Designing an antibody against a YolD-like family protein

Let's begin with a tyrosine. It sits in a loop of our target, a YolD-like family protein from Thermoactinomycetaceae, and both chains of our antibody Fv gather around it. Every structure and outcome we discuss is a computer prediction, with nothing measured at the bench.

Here is the target: MLAASFHKWYETQRHNMVTNRPAATYHPPARDEDERQYMTFLLEESYELQKPVIVIYAGKYSPLQFYGRIKKIHPYEEWFIMANGEWKKKITFDQLIEVDPL

And here is our starting design: VH: QVQLVQSGAEVKKPGSSVKVSCKASGGNFNRYLTHWVRQAPGQGLEWMGGIYDIDGDTDYNQRFKGRVTITADESTSTAYMELSSLRSEDTAVYYCARWSVLIFLTDYEDYWGQGTLVTVSS VL: DIVMTQTPLSLSVTPGQPASISCRSSQSLLKITGKTWLHWYLQKPGQSPQLLIYFVSNRASGVPDRFSGSGSGTDFTLKISRVEAEDVGVYYCMQASKAPFTFGQGTKLEIK

The predicted pose of the binder on its target:
């Protein structure tokens, strides 16, 4: 999952660079409900056990990743906060591409 | 099993304030959102606001914003709701409730306190 | 604010007969995780509300299987296959998809 989504995005950026085109706004691949539920399950597991994960999420121009632990989950506003030392990131569920439980 | 025990009934005068406590026994205080819901006599249920137990982040029903303050004390596993500038229409039973943060890893749970009657009269 | 509309507001049911309560929301309660944030509560006389059904159709722990929930989007139904005397009280639907969280007006269930 991680490799496929990232690989496709990477090939697009490399192509744009070769053709001298401006960076395109990133549109992450669609996720079905089962994938979203499983990713949310993994986030909750990280939160409960305080185990680090890698999260791939949609930035404006590219997929981005964050390695850290889930510090807060807001289930009805649908966002979460990751942390790695002093580094923190709020990520919304609609930005979520992949969760790697390591 | 989580149990929520609220402070006792109160009689208040208009213009005063009331602070209702909600003490949890059992369960992990940091894995719930604590919410406050009130019920005027013969009326339905009305959500007042909530607090994210782990970091104290709050969310208020705008109808009560400015009069309601919700806090939590992790060391005593107790949440508080304070309603100021009381009016006779604030006469109600005030409930605390704890709702699960986790919705996929475990079964969804909620727990309710026994309610606290607040009577506002001159 | 999401408006929750219950029908009927009152039911009088002969013991052993079915009952059905409808709840409609002013907008979809489906969230991106695939959960639909519609819950049903029963408040028995003199008691706190208690969770009956969560996420549309899941029975809470200890709730008899004569209670069932269904629906999608904006239209939801609570059914009791055989009403018993202990089922008297007020039934509320509630949405927790968007703050402020809101309840239906309630449906009072009475025997006979």
């Amino acid at each position: 999952m991680l490799a496929a989504s990232f690989h496709k995005w990477y090939e697009t950026q490399r192509h744009n660079m070769v053709t001298n085109r401006p960076a395109a706004t990133y549109h992450p691949p669609a996720r079905d409900e089962d994938e979203r539920q499983y990713m949310t399950f993994l986030l909750e597991e990280s939160y409960e056990l305080q185990k680090p994960v890698i999260v791939i999420y949609a930035g404006k121009y590219s997929p981005l990743q964050f390695y850290g632990r889930i510090k807060k989950i807001h289930p009805y506003e649908e966002w979460f906060i990751m942390a790695n030392g002093e580094w923190k990131k709020k990520i919304t569920f609609d930005q979520l591409i992949e969760v790697d439980p390591l | 099993q989580v149990q929520l025990v609220q402070s006792g009934a109160e009689v208040k005068k208009p213009g005063s304030s009331v602070k209702v406590s909600c003490k949890a026994s059992g369960g992990n205080f940091n894995r719930y959102l604590t919410h406050w819901v009130r019920q005027a006599p013969g009326q339905g249920l009305e959500w007042m606001g909530g607090i994210y137990d782990i970091d104290g982040d709050t969310d208020y029903n705008q109808r009560f914003k400015g009069r309601v303050t919700i806090t939590a004390d992790e060391s005593t596993s107790t949440a508080y709701m304070e309603l100021s500038s009381l009016r006779s229409e604030d006469t109600a039973v005030y409930y605390c409730a704890r709702w699960s943060v986790l919705i996929f890893l475990t079964d969804y749970e909620d727990y309710w306190g026994q309610g606290t009657l607040v009577t506002v009269s001159s | 604010d999401i408006v929750m509309t219950q029908t009927p507001l009152s039911l009088s049911v002969t013991p052993g007969q079915p009952a059905s309560i409808s709840c409609r929301s002013s907008q979809s309660l489906l969230k991106i995780t695939g959960k639909t944030w519609l819950h049903w509560y029963l408040q028995k006389p003199g008691q706190s509300p208690q969770l009956l059904i969560y996420f549309v159709s899941n029975r809470a722990s200890g709730v008899p299987d004569r209670f069932s929930g269904s629906g999608s989007g904006t239209d939801f139904t609570l059914k009791i296959s055989r009403v018993e005397a202990e089922d008297v009280g007020v039934y509320y639907c509630m949405q927790a998809s968007k703050a402020p969280f809101t309840f239906g007006q309630g449906t009072k269930l009475e025997i006979k």

Numbering runs sequentially along each chain, which makes that tyrosine target Y76. Nearby, a target helix presents F41, E44, Y47 and E48.

Variant 1. We try heavy-chain R31→H and F104→W. R31, in CDR-H1, forms a salt bridge with target E48. F104, in CDR-H3, lies against target Q37, T40, F41 and E44. For this variant, the predicted strength of binding shrinks sharply. No reliable binding arrangement emerges, and either the lost charge or the larger ring could be responsible.

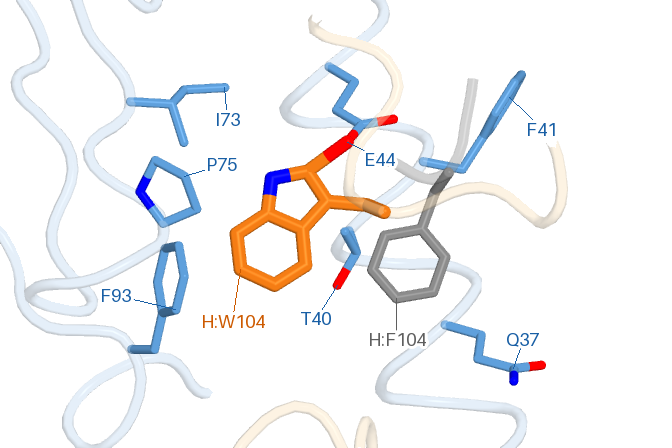
Heavy-chain F104→W near target Q37, T40, F41 and E44, with the old side chain gray, the new one orange and the target's residues blue. Here and below, any dashes link polar atoms that lie close in one sampled model; the discussion ignores those that don't recur across predictions.

Variant 2. Next, heavy-chain F104→L, on that same helix patch, comes with light-chain F101→W, whose original ring touches target Y76. It seems that this pair, placed in the running best, is very unfavorable to predicted binding. The complex is too uncertain to read, so we cannot assign blame.

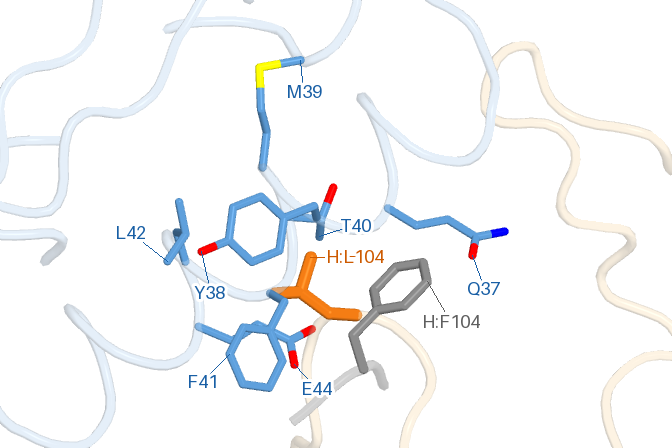
Heavy-chain F104→L, overlaid on the earlier design's pose, beside target Q37, T40, F41 and E44.

Variant 3. Now take heavy-chain N30→R and D53→I. The backbone of N30 hydrogen-bonds to target Y47, while D53 has no lasting contact. So, this variant versus the running best: the variant is predicted to bind tighter, and we keep both substitutions. R30 retains that bond, adds one to the backbone of target Y47, and rests against target Y47 and Q50. Heavy-chain L33 also gains contact with target P75, while I53 stays unengaged. Arginine's reach plausibly helps, though I53 could contribute indirectly.

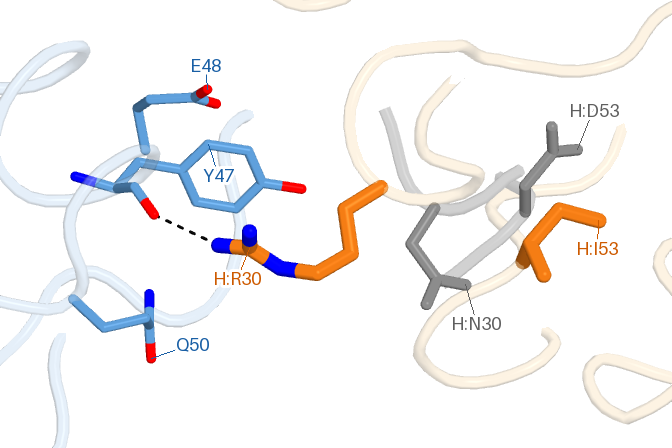
Heavy-chain N30→R and D53→I, with target Y47, E48 and Q50.

Variant 4. We combine heavy-chain D57→E and V101→F with light-chain W37→L and S97→R. In that order, the old residues pair with target K72, touch target I73, cover target P75 and Y76, and graze target Y76. Here the computed strength of binding shrinks drastically. With no dependable structure, the contacts cannot tell us why.

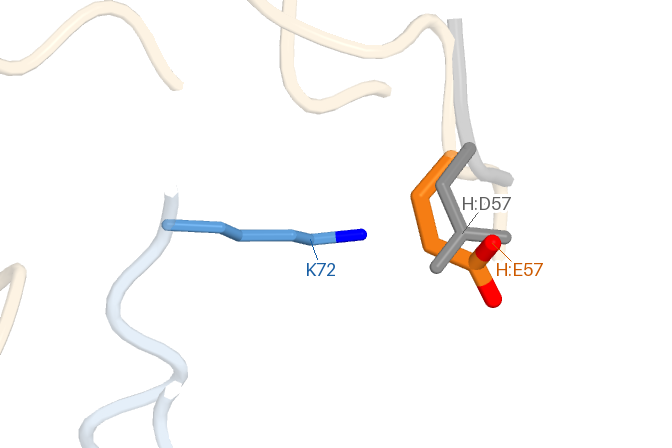
Heavy-chain D57→E, overlaid on the earlier design's pose, beside target K72.

Variant 5. Consider heavy-chain Y52→F alone. This CDR-H2 tyrosine leans on target K72 and hydrogen-bonds to target Y47 and the backbone of target I73. It seems that this substitution is strongly unfavorable to modelled binding. The antibody finds no convincing placement. Only a hydroxyl has gone, so its bonds probably matter in this particular design.

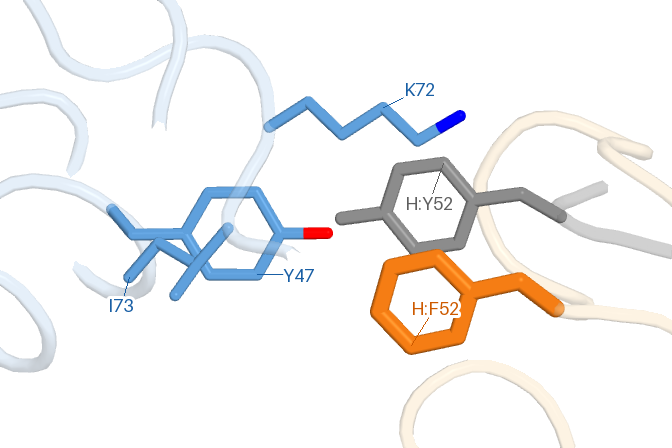
Heavy-chain Y52→F among target Y47, K72 and I73.

Variant 6. Now we make heavy-chain L33→E and L105→M. L33 touches target P75 and Y76, and L105 lies along target F41, E44, E45 and E48. So, against the running best, this variant is predicted to bind far more weakly. We get no trustworthy contacts. A new charge beside the target loop, or a more flexible chain on the helix, might be costly here.

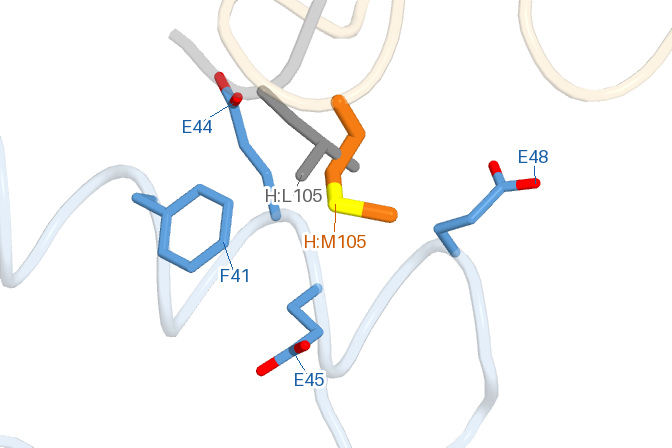
Heavy-chain L105→M beside target F41, E44, E45 and E48.

Variant 7. Heavy-chain L102→Q and F104→Y join light-chain K31→Y and I32→Y. L102 touches target E44 and Y47, beside the patch under F104. In CDR-L1, K31 contacts target Y76 and E78, and I32 meets target R36, E78 and D94. For this variant, the expected strength of binding falls steeply. Its placement is unresolved, but added polarity on the helix or crowding around CDR-L1 could contribute.

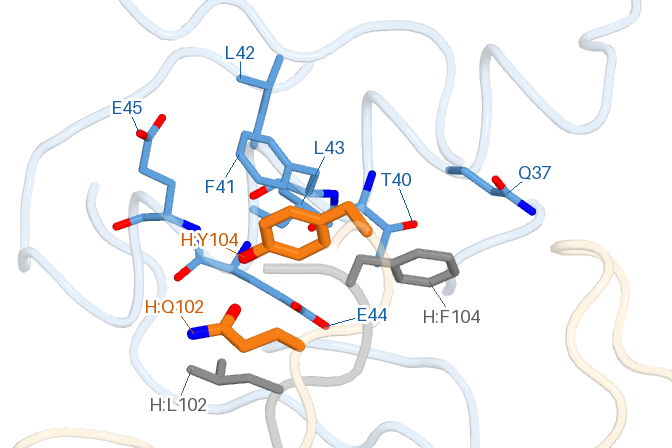
Heavy-chain F104→Y and L102→Q, overlaid on the earlier design's pose, near target Q37, T40, F41 and E44.

Variant 8. We pair heavy-chain Y52→F with L105→M, altering the partner of target Y47, K72 and I73 together with the leucine over target F41 and E44. The pair appears highly unfavorable to predicted binding. No clear complex forms, and methionine evidently does not make up for the missing hydroxyl.

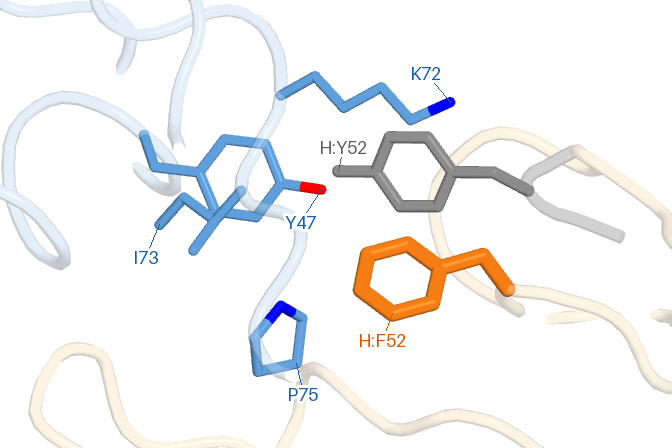
Heavy-chain Y52→F with target Y47, K72, I73 and P75.

Variant 9. Here are heavy-chain L33→E, Y52→F, I54→P and D110→E together. L33 touches target P75 and Y76, and Y52 engages target Y47, K72 and I73. I54 only brushes target Y47 and K71, and D110 has no stable contact. So, this variant versus the running best: it is predicted to bind tighter, and all four substitutions go forward. E33 rests on target Y76, F52 stays on target K72 without the hydrogen bonds, and light-chain I32 picks up target F93. Neither P54 nor E110 holds a contact. Notice that two substitutions from losing variants now belong to a winner. Perhaps proline reshapes CDR-H2, but the contacts do not explain the gain.

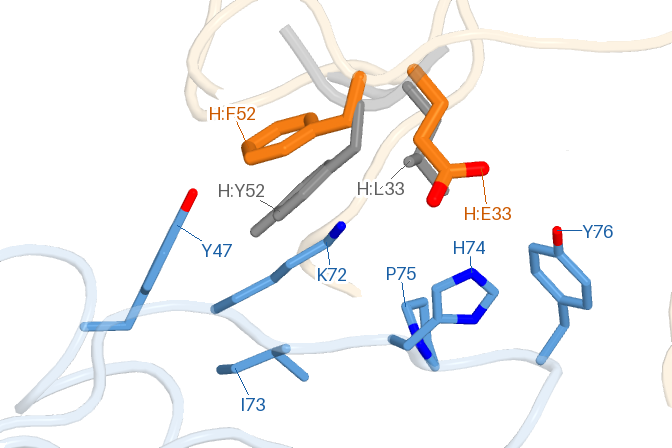
Heavy-chain Y52→F and L33→E near target Y47, K72, I73, P75 and Y76.

Variant 10. We turn to light-chain A96→R, in CDR-L3, where alanine hardly reaches target Y76. For this variant, the predicted strength of binding grows, and it becomes the running best. R96 now presses against target Y76. So does light-chain K31, which gives up a salt bridge to target E78, while the backbone of light-chain T33 bonds to that glutamate. The gain belongs to this one substitution, probably because the longer side chain fills space beside the ring.

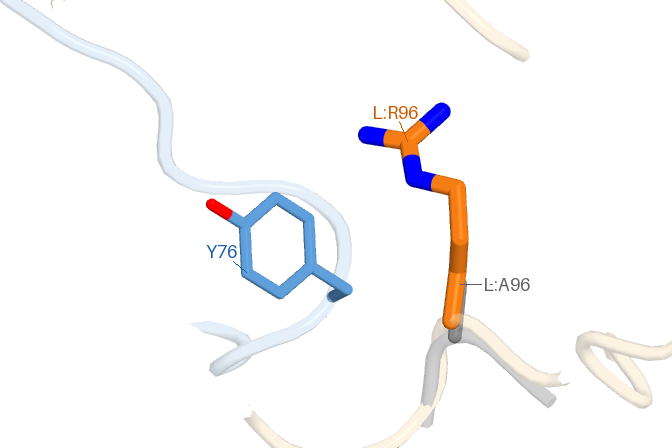
Light-chain A96→R beside target Y76.

Variant 11. In this new background we revisit heavy-chain F104→L and light-chain F101→W, whose original rings meet the target helix and target Y76 respectively. It seems that the pair is very unfavorable to computed binding. W101 still touches target Y76, and L104 keeps its backbone bond to target E44 but no longer nestles against it. Heavy-chain D55 and L102 lose their packing with target K72 and Y47, and light-chain K31 loses its hydrogen bond to target Y76. Together, the substitutions may shift the whole fit.

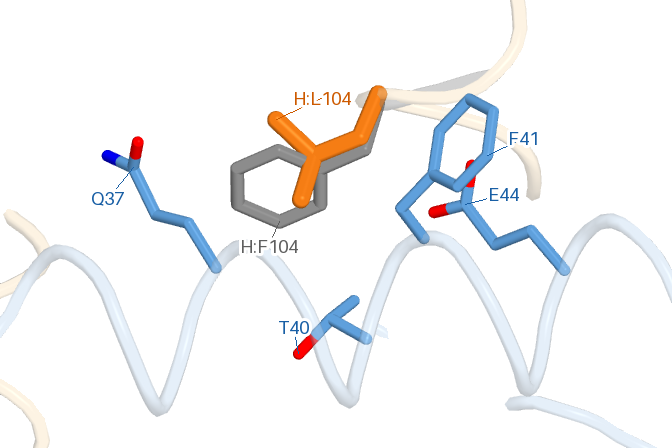
Heavy-chain F104→L against target Q37, T40, F41 and E44.

Variant 12. We make heavy-chain E33→L, P54→I and E110→D, plus light-chain R96→G. E33 and R96 both touch target Y76, with E33 now also hydrogen-bonding to it; the other two lack steady contacts. Against the running best, this variant is expected to bind much more weakly. Its structure is doubtful, though stripping partners from target Y76 is a plausible cause.

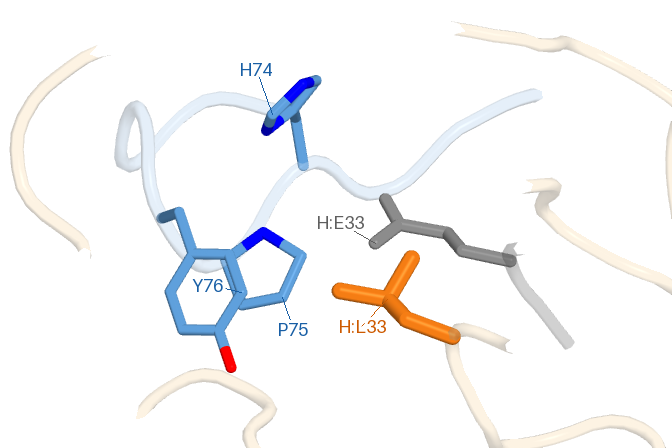
Heavy-chain E33→L near target H74, P75 and Y76.

Variant 13. Heavy-chain I103→V trims a residue that touches target P75 and bonds through its backbone to target E44. For this variant, the predicted strength of binding persists about unchanged, and the running best keeps isoleucine. Valine preserves both contacts, suggesting that the extra carbon adds little.

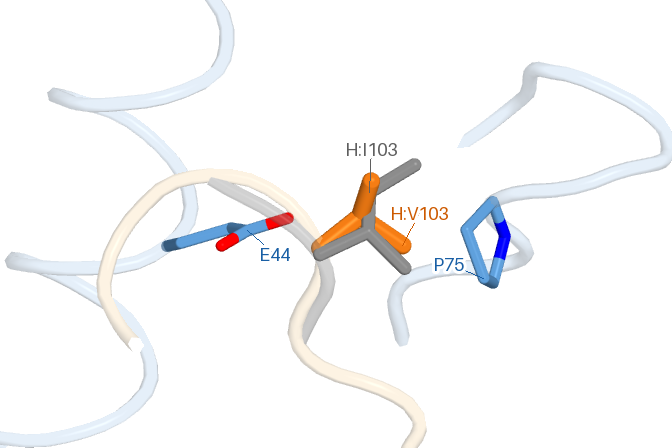
Heavy-chain I103→V with target E44 and P75.

Variant 14. Now come heavy-chain R30→N, E33→L and F52→Y, with light-chain R96→A. R30 contacts target Y47 and Q50, F52 meets target K72, and E33 and R96 share target Y76. Placed in the running best, these reversions seem deeply unfavorable to predicted binding. No credible arrangement appears. Undoing the light-chain arginine likely contributes, but we cannot separate the effects.

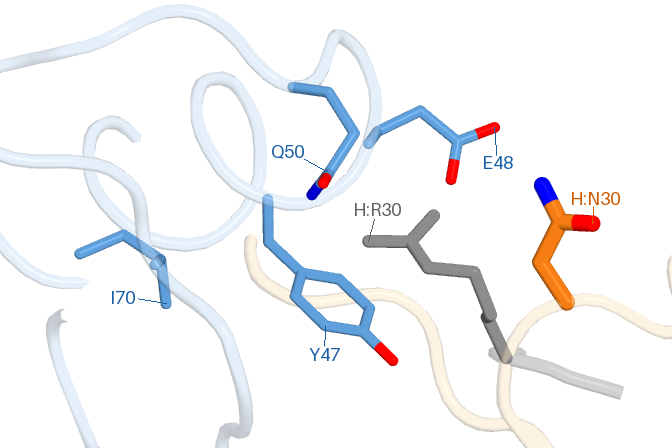
Heavy-chain R30→N, overlaid on the earlier design's pose, near target Y47, E48, Q50 and I70.

Variant 15. We combine heavy-chain L102→I and L105→F with light-chain K31→D and I32→R. Both leucines lie on the helix around target E44. K31 contacts target Y76 and E78, and I32 touches target R36, E78 and D94. So, this variant versus the running best: it is modelled to bind far more weakly. I102 and F105 keep the helix contacts, and R32 gains salt bridges to target E78 and D94. But D31 puts a negative charge beside target E78, light-chain T33 loses its backbone bond there, and heavy-chain D55 and I103 lose packing with target K72 and P75. Repulsion and a disturbed fit may outweigh the new bridges.

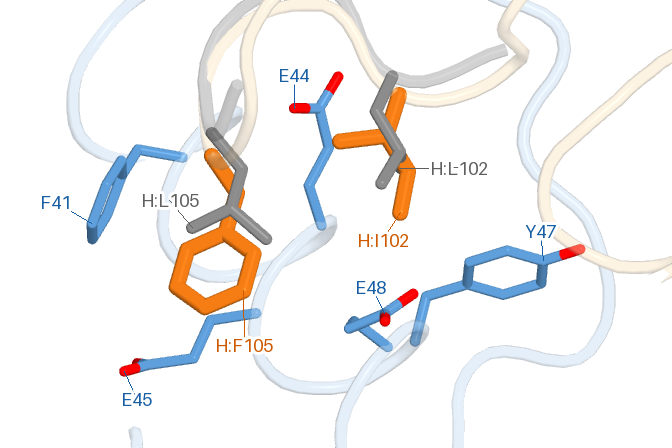
Heavy-chain L105→F and L102→I along target F41, E44, E45, Y47 and E48.

Our overall best is variant 10, carrying heavy-chain N30→R, L33→E, Y52→F, D53→I, I54→P and D110→E, with light-chain A96→R. It is predicted to bind far better than the starting design, with moderate confidence in the interface.

Its sequence is: VH: QVQLVQSGAEVKKPGSSVKVSCKASGGNFRRYETHWVRQAPGQGLEWMGGIFIPDGDTDYNQRFKGRVTITADESTSTAYMELSSLRSEDTAVYYCARWSVLIFLTDYEEYWGQGTLVTVSS VL: DIVMTQTPLSLSVTPGQPASISCRSSQSLLKITGKTWLHWYLQKPGQSPQLLIYFVSNRASGVPDRFSGSGSGTDFTLKISRVEAEDVGVYYCMQRSKAPFTFGQGTKLEIK

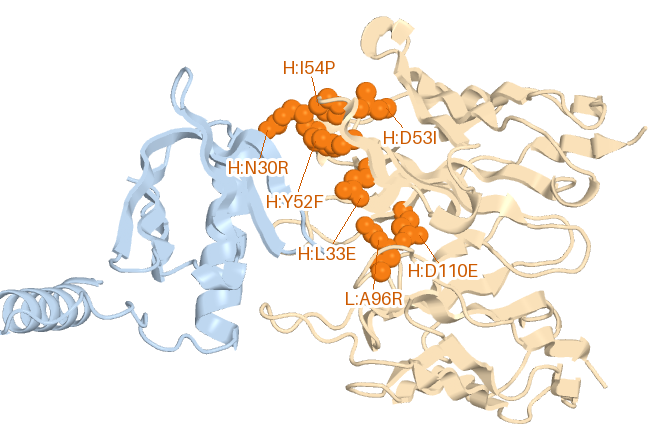
The whole final complex, with the target pale blue, the binder pale orange and side chains that differ from the start as orange spheres.

So what does this target want? Along its helix, the predictions favor a hydrophobic stretch at heavy-chain 102 to 105, with backbone hydrogen bonds to target E44. Isoleucine or valine serves at 103. Phenylalanine is the safest choice at 104, although its replacements are never tested alone. Around target Y76, the predictions favor a close enclosure of light-chain W37, F101 and the long R96, together with heavy-chain E33.

At the edges, they favor heavy-chain R30 reaching target Y47, and complementary charges: heavy-chain R31 for target E48, heavy-chain D55 and D57 for target K72, and light-chain K31 near target E78. They caution against an acid at light-chain 31, a tiny residue at light-chain 96, and removing the heavy-chain Y52 hydroxyl on its own, since phenylalanine there is favored only alongside other substitutions.